The target is prostate and testis expressed protein 4 from the rodent group Hystricomorpha, or possibly one domain of it. Its binding site lies mostly on strands, where tyrosines and aliphatic side chains sit among polar and charged ones.

Target sequence: MGVLAQVRHKQGLDKKGSEKIHTSEHPVKKMYTLLLLSFSLLGLREVRSLRCNTCIYSQQSRCMQGEGFCLAKNDEACATIYYYKSNEHLYSTHMCKYRCKEEHGRRGDLMRVTMCCYKNLCNIA

Starting design, a minibinder of 93 residues: QVRKFVIELDDDGDGIEVVLVIDPDGPPDPDEILRVIEAVLRKAKNLSPKGLRSVMSTLFAIIQALFNSKSPDGRELGHEIMQLIDEVLFDDD

Predicted structure:
């Protein structure tokens, strides 16, 4: 029976005597208990909501197209992927990224750098 | 509504231009569009940083138009182009 939140406990204590005396259920106490449970549940939901920036591409620290937000799912982080040619920045992309790992990839003079972060909106352009 | 995109594959203005005419709400042949974009990317990766940046800006405009499509097929094509960019520039071929 751990259900506490809706517990009125009303039913069972009608006439057991002692229950009747305590089952008057002081309204302020019930209200306080429900408020505490509500805040706890809201807190738990909020801890699971990592928000990240999205952007189809950015240049010069500015999102040029597709600016928006996403909610990171399980195992996602906020990510920015930077693209370079000959050590000059071409553009970046910003997203929620599954199993994000910081890494560098190179092919000739092209380079791709992935950065991950774990605070709300931390992957800024 | 049909849109026209021009991609210049030249650092000095003497190269070729690729013209894409796309209806984002009903692309009639997504495989042909993907083949053209792949060919563009394979040539563009050899341009200067400025040239490649310009090509990428136009490709992202195409992608944005497809993401704004009322058609799921148009939006899916936009995702396929995003994936193709990484494959051509960074995967072995």
């Amino acid at each position: 029976m751990g259900v506490l939140a809706q517990v009125r406990h009303k039913q069972g204590l009608d006439k057991k005597g002692s229950e009747k005396i305590h089952t008057s259920e002081h309204p302020v106490k019930k209200m306080y208990t429900l408020l505490l449970l509500s805040f706890s549940l809201l807190g738990l939901r909020e801890v699971r909501s990592l928000r990240c920036n999205t952007c189809i591409y950015s240049q010069q620290s500015r999102c040029m197209q597709g600016e928006g937000f996403c909610l990171a799912k399980n195992d996602e982080a906020c990510a920015t992927i930077y693209y370079y040619k000959s050590n000059e920045h071409l553009y970046s992309t910003h997203m929620c990224k599954y199993r994000c790992k910081e890494e560098h990839g190179r092919r000739g003079d092209l380079m791709r750098v992935t950065m991950c972060c774990y605070k709300n909106l931390c992957n800024i352009a | 509504q049909v849109r026209k995109f021009v991609i210049e594959l030249d650092d000095d203005g003497d190269g070729i231009e690729v013209v894409l005419v796309i209806d984002p709400d009903g692309p009639p042949d997504p495989d042909e569009i993907l083949r053209v974009i792949e060919a563009v990317l394979r040539k563009a990766k050899n341009l200067s940083p400025k040239g490649l940046r310009s090509v990428m800006s136009t490709l992202f405009a195409i992608i944005q138009a497809l993401f704004n499509s009322k058609s799921p097929d148009g939006r899916e094509l936009g995702h396929e182009i995003m994936q193709l960019i990484d494959e051509v520039l960074f995967d072995d071929d």

All structures and binding changes described here are computational predictions, not experimental observations.

The binder meets the site mainly through its second and third helices, with backbone hydrogen bonds from the first helix and the loop after it. Each trial makes one swap in the binder and compares the result with the reference, the best design up to that point.

Modeling suggests that, with aspartate in place of Glu87, the binder retains about the same affinity for the target. This position in the third helix makes no steady target contact with either side chain. The pose shifts, but shortening an acid that the target does not engage appears to matter little. The starting design remains the reference.

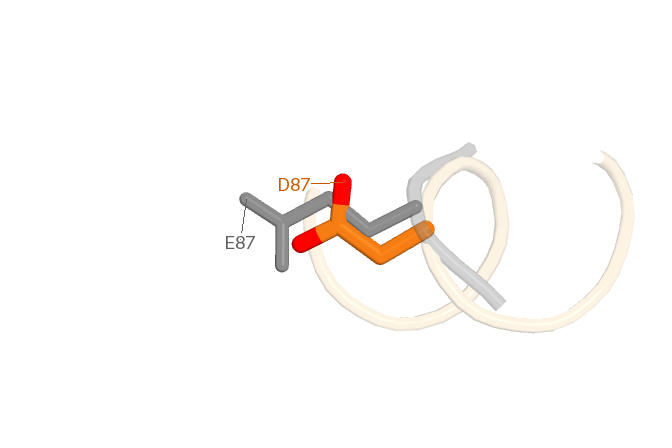
Aspartate in place of Glu87, with the old side chain gray and the new one orange; target residues, blue in the close-ups, are too distant to appear here. Throughout, dashed lines are the polar contacts of just the one model drawn; the text follows the consensus of the predictions, so the two can differ.

With isoleucine in place of Leu52, the predicted affinity falls sharply. Either residue, in the second helix, rests against the target's Lys85 and Leu90, but the pose shifts and the binder's Arg53 loses contact with the target's Gln59. Isoleucine has the same atoms as leucine and branches closer to the backbone, which suggests that shape matters here as well as hydrophobicity. Leucine stays.

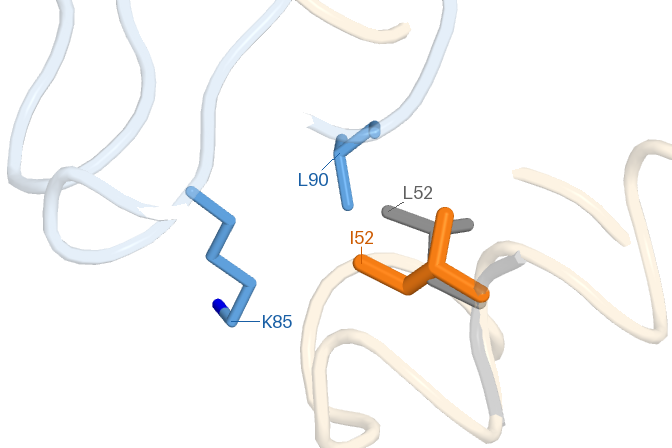
Isoleucine in place of Leu52 beside the target's Lys85 and Leu90, with the old binder overlaid on the new pose.

Set against the reference, the variant with asparagine in place of Gln64 is predicted to bind more tightly. From the second helix, glutamine lies against the target's Gln65 and hydrogen bonds to the backbone of Gly66. Asparagine, one methylene shorter, keeps the Gln65 contact, moves the hydrogen bond to that residue and also meets the target's Ile56. The shorter amide seems to fit this surface more closely, and the variant becomes the reference.

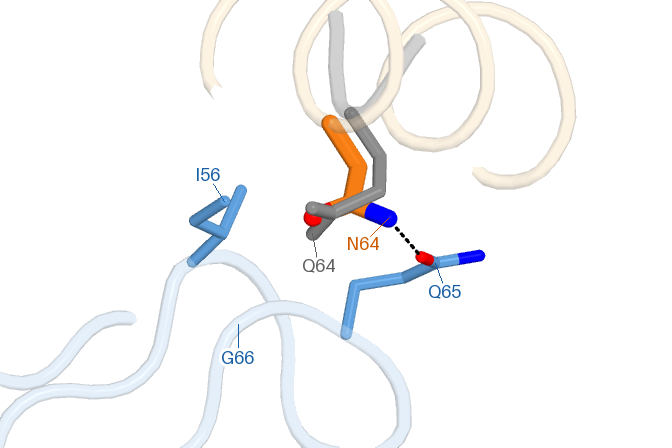
Asparagine in place of Gln64, with the target's Ile56, Gln65 and Gly66.

Modeling suggests that the binder loses affinity with serine in place of Asp86. The aspartate, in the third helix, touches and hydrogen bonds to the target's Tyr83 while forming a salt bridge with Arg112. Serine offers only a hydrogen bond to Arg112. A small, neutral hydroxyl probably cannot replace a carboxylate that serves two partners, and aspartate is kept.

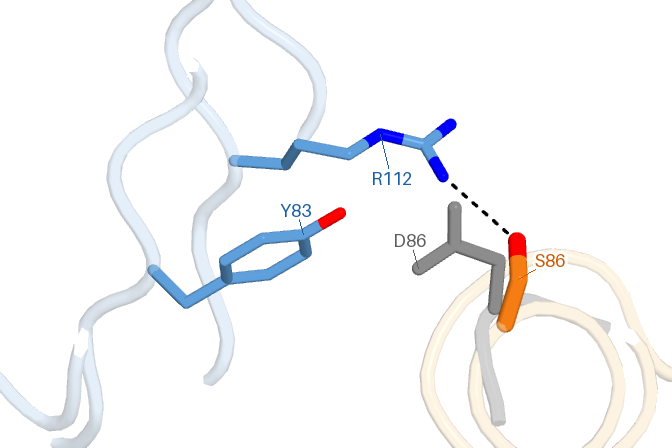
Serine in place of Asp86, with the target's Tyr83 and Arg112.

With isoleucine in place of Arg53, the computed affinity drops steeply. Arginine reaches from the second helix to four target residues: it lies against Gln59 and Leu90, pairs with the charge of Glu88 and hydrogen bonds to the backbone of His89. Isoleucine retains only the Leu90 contact, and the backbone of the binder's Val88 also loses a hydrogen bond to the target's Arg107. Some new packing elsewhere apparently cannot offset the missing polar interactions, so arginine stays.

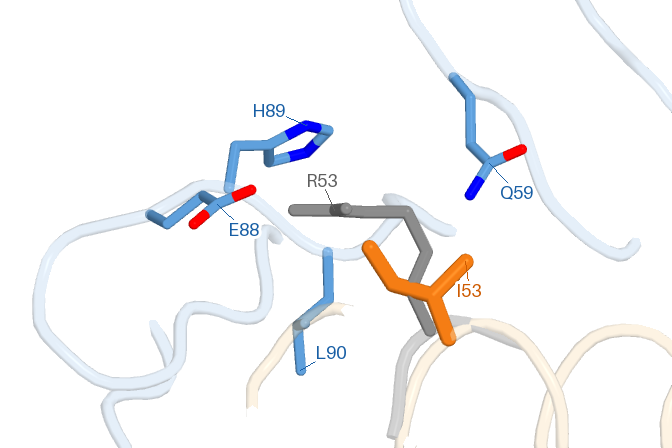
Isoleucine in place of Arg53, with the target's Gln59, Glu88, His89 and Leu90.

The variant with glycine in place of Asp93 is expected to bind about as well as the reference. This terminal loop residue only grazes the target's Arg107, and glycine makes no lasting contact. The binder's neighboring Asp92 takes up a salt bridge with Arg107, perhaps covering for the missing acid. The swap is not carried forward.

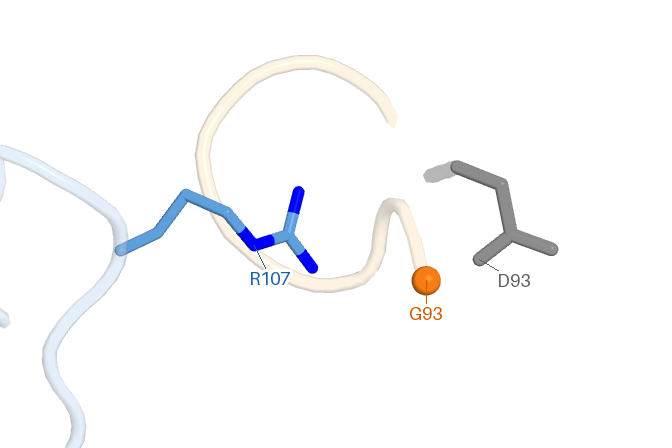
Glycine in place of Asp93, with the target's Arg107.

Modeling suggests that, with valine in place of Ile63, the binder gains affinity. Isoleucine at this second-helix position barely reaches the target's Ile56, whereas valine packs against it. Since valine is the smaller residue, the likely explanation is a better fit between the two hydrophobic surfaces. This variant, which also carries Asn64, becomes the reference.

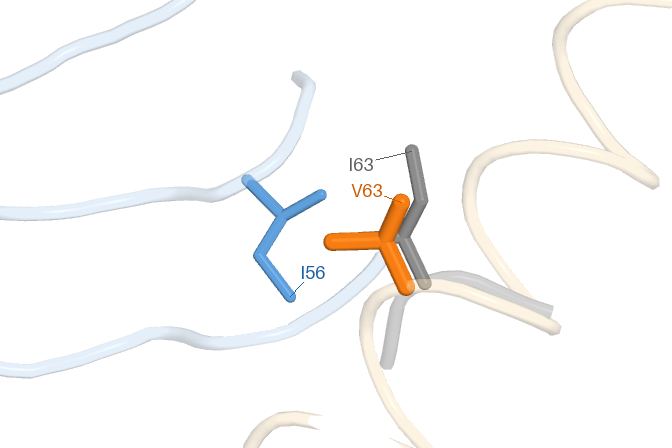
Valine in place of Ile63, with the target's Ile56.

With histidine in place of Phe60, the predicted affinity stays about where it was. Both rings project from the second helix onto the target's Ile56, Tyr57 and Tyr91. In the variant, the binder's Arg53 adds hydrogen bonds to the target's Tyr57 and Leu90, and the binder's Ser57 meets that same tyrosine. A more polar ring thus seems acceptable, possibly helped by these additions, but the reference keeps phenylalanine.

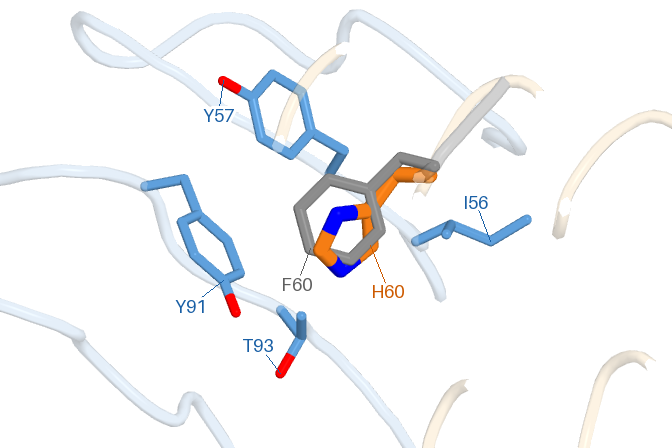
Histidine in place of Phe60, with the target's Ile56, Tyr57, Tyr91 and Thr93.

Compared with the reference, the variant with valine in place of Leu47 is predicted to bind more weakly. This loop residue hydrogen bonds through its backbone to the target's Lys85 in both designs, so the contacts do not explain the loss. Branching near the backbone may suit the loop less well. Leucine is retained.

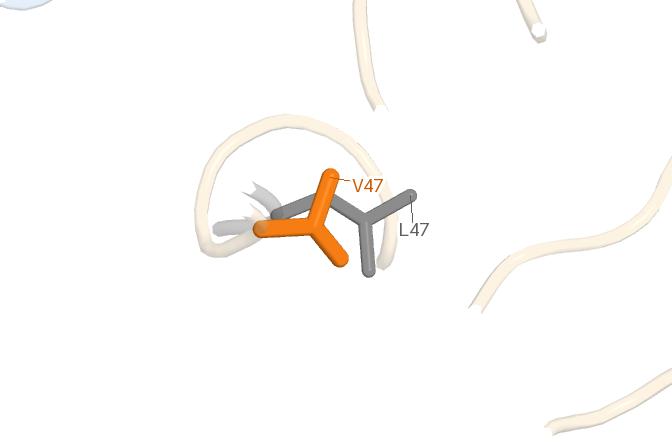
Valine in place of Leu47, with no target residue near enough to be drawn.

Modeling suggests that the binder roughly keeps its affinity with glutamate in place of Asp92. Aspartate in this terminal loop has no steady partner, and the longer glutamate just brushes the target's Arg107. Elsewhere, the binder's Met82 meets the target's Ile56, and the binder's Lys45 no longer sits near the like charge of Arg107. These changes appear to add up to little, and the reference stands.

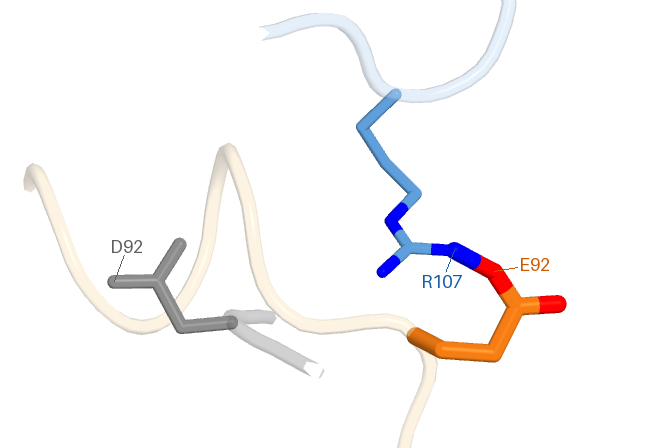
Glutamate in place of Asp92 near the target's Arg107, with the old binder overlaid on the new pose.

With alanine in place of Val55, the computed affinity is essentially unchanged. Although this position belongs to the second helix, neither residue makes steady contact with the target, which probably explains why trimming it is tolerated. The swap is set aside.

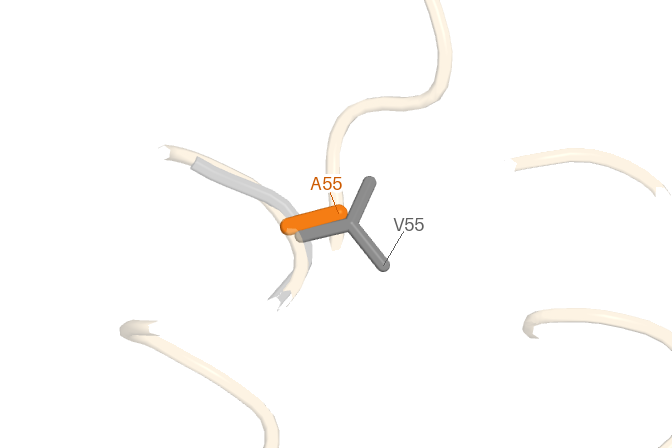
Alanine in place of Val55, with no target residue close enough to show.

The variant with isoleucine in place of Lys45 and the reference are predicted to bind about equally. This first-helix residue hydrogen bonds to the target's Lys85 through its backbone, and the bond survives both the swap and a shift in pose. Isoleucine removes a positive charge near the target's Arg107, but any relief of repulsion seems small or offset. Lysine stays.

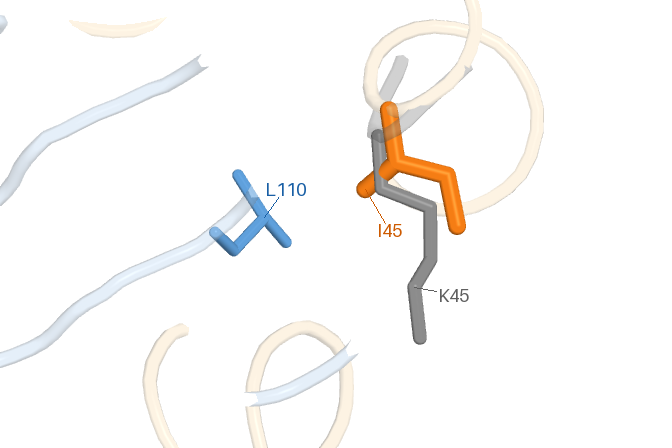
Isoleucine in place of Lys45, with the target's Leu110.

Modeling suggests that, with proline in place of Phe60, the binder loses affinity. Proline still touches the target's Tyr57 and Tyr91, but it gives up Ile56, and the binder adopts a different pose. Proline has a short reach and lacks the amide hydrogen used in helical hydrogen bonding, so both lost packing and a disturbed second helix may contribute. The swap is dropped.

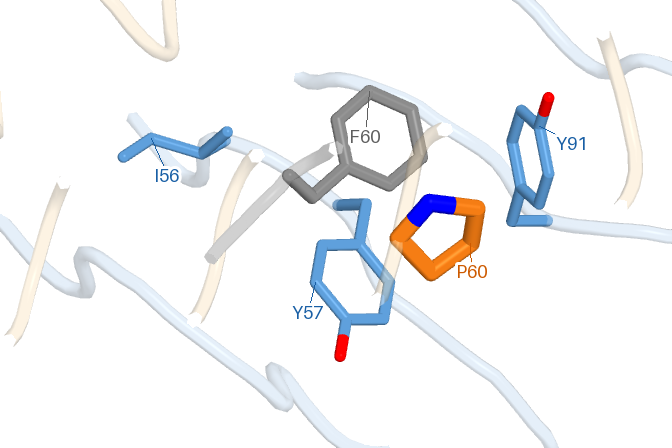
Proline in place of Phe60, with the target's Ile56, Tyr57 and Tyr91.

With methionine in place of Phe60, the predicted affinity holds about level. Methionine covers the target's Ile56, Tyr57 and Tyr91, as phenylalanine does. The binder also gains a hydrogen bond from Arg53 to the backbone of the target's Leu90, and packing from Ser57 onto the target's Tyr57. Taken with the histidine and proline trials, this suggests that the position needs a helix-compatible side chain spanning the patch, aromatic or not. Phenylalanine remains in the reference.

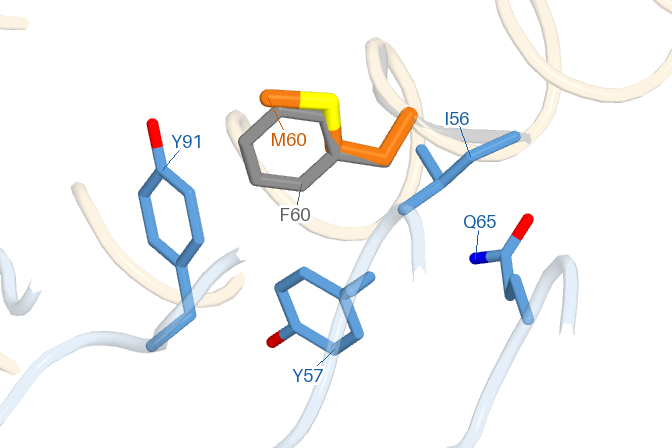
Methionine in place of Phe60 among the target's Ile56, Tyr57, Gln65 and Tyr91, with the old binder overlaid on the new pose.

Beside the reference, the variant with valine in place of Leu89 is expected to bind much the same. Both residues contact the target's Leu110 from the third helix, and valine adds a backbone hydrogen bond to Arg107. The binder's Asp86 gains packing against the target's Tyr83, and the binder's Asp91 a salt bridge with Arg112, while the binder's Phe90 loses the target's Met111. Gains and losses may roughly cancel, and leucine is kept.

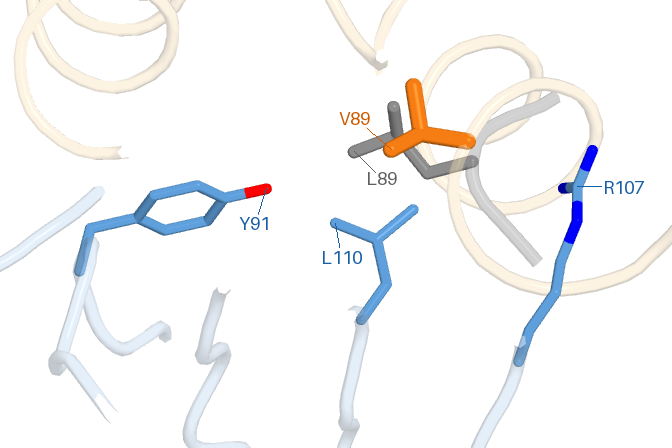
Valine in place of Leu89, with the target's Tyr91, Arg107 and Leu110.

Modeling suggests that the binder loses affinity with aspartate in place of Phe90. The phenyl ring, on the third helix, lies against the target's Tyr83, Leu110, Met111 and Arg112. Aspartate trades this packing for salt bridges with Arg107 and Arg112 and a backbone hydrogen bond to Arg107. The pose shifts, and the binder's Leu89 leaves Leu110. Charges must shed water to pair, so the new bridges probably repay less than the hydrophobic contact provides. Phenylalanine stays.

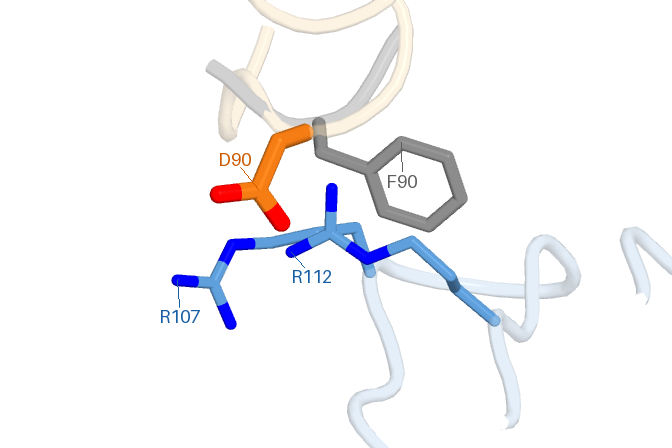
Aspartate in place of Phe90 beside the target's Arg107 and Arg112, with the old binder overlaid on the new pose.

With glutamine in place of Asp92, the computed affinity stays about where it was. Neither loop residue holds a steady target contact, although the binder's Asp86 gains packing against the target's Tyr83. Together with the glutamate trial, this suggests that neither length nor charge matters much here. The reference is unchanged.

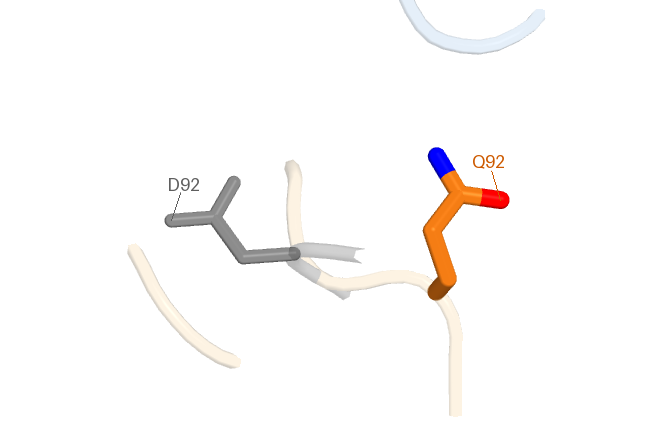
Glutamine in place of Asp92, with the old binder overlaid on the new pose and no target residue near enough to be drawn.

The best design overall carries asparagine in place of Gln64 and valine in place of Ile63. It is predicted to bind far better than the starting design, and its interface is modeled with confidence.

Final sequence: QVRKFVIELDDDGDGIEVVLVIDPDGPPDPDEILRVIEAVLRKAKNLSPKGLRSVMSTLFAIVNALFNSKSPDGRELGHEIMQLIDEVLFDDD

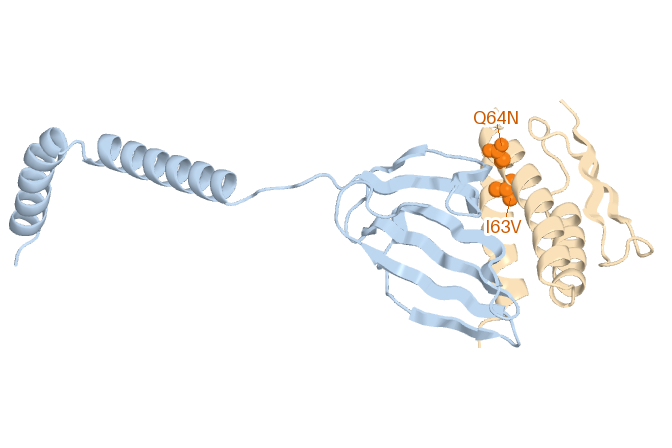
The final complex, with the target pale blue, the binder pale orange and the changed side chains, Val63 and Asn64, as orange spheres.

Against this target, the predictions favor a second helix that fits closely around the target's Ile56, with compact residues at binder positions 63 and 64 alongside Phe67. Asn64 keeps its packing in the final model but not its hydrogen bond, so fit may be its main contribution. Binder position 60 is well served by phenylalanine, histidine or methionine, each spanning the target's Ile56, Tyr57 and Tyr91. Leucine is favored at positions 47 and 52, and a large hydrophobic ring at position 90. Charge appears most useful where it comes with packing and hydrogen bonds, as when the binder's Arg53 pairs with the target's Glu88 and the binder's Asp86 with the target's Arg112.

Binder positions 45, 55, 87, 89, 92 and 93 tolerate the swaps tried. The predictions argue against branching near the backbone at 47 and 52, proline at 60, removing the charged side chains at 53 and 86, and exchanging the packing of Phe90 for salt bridges.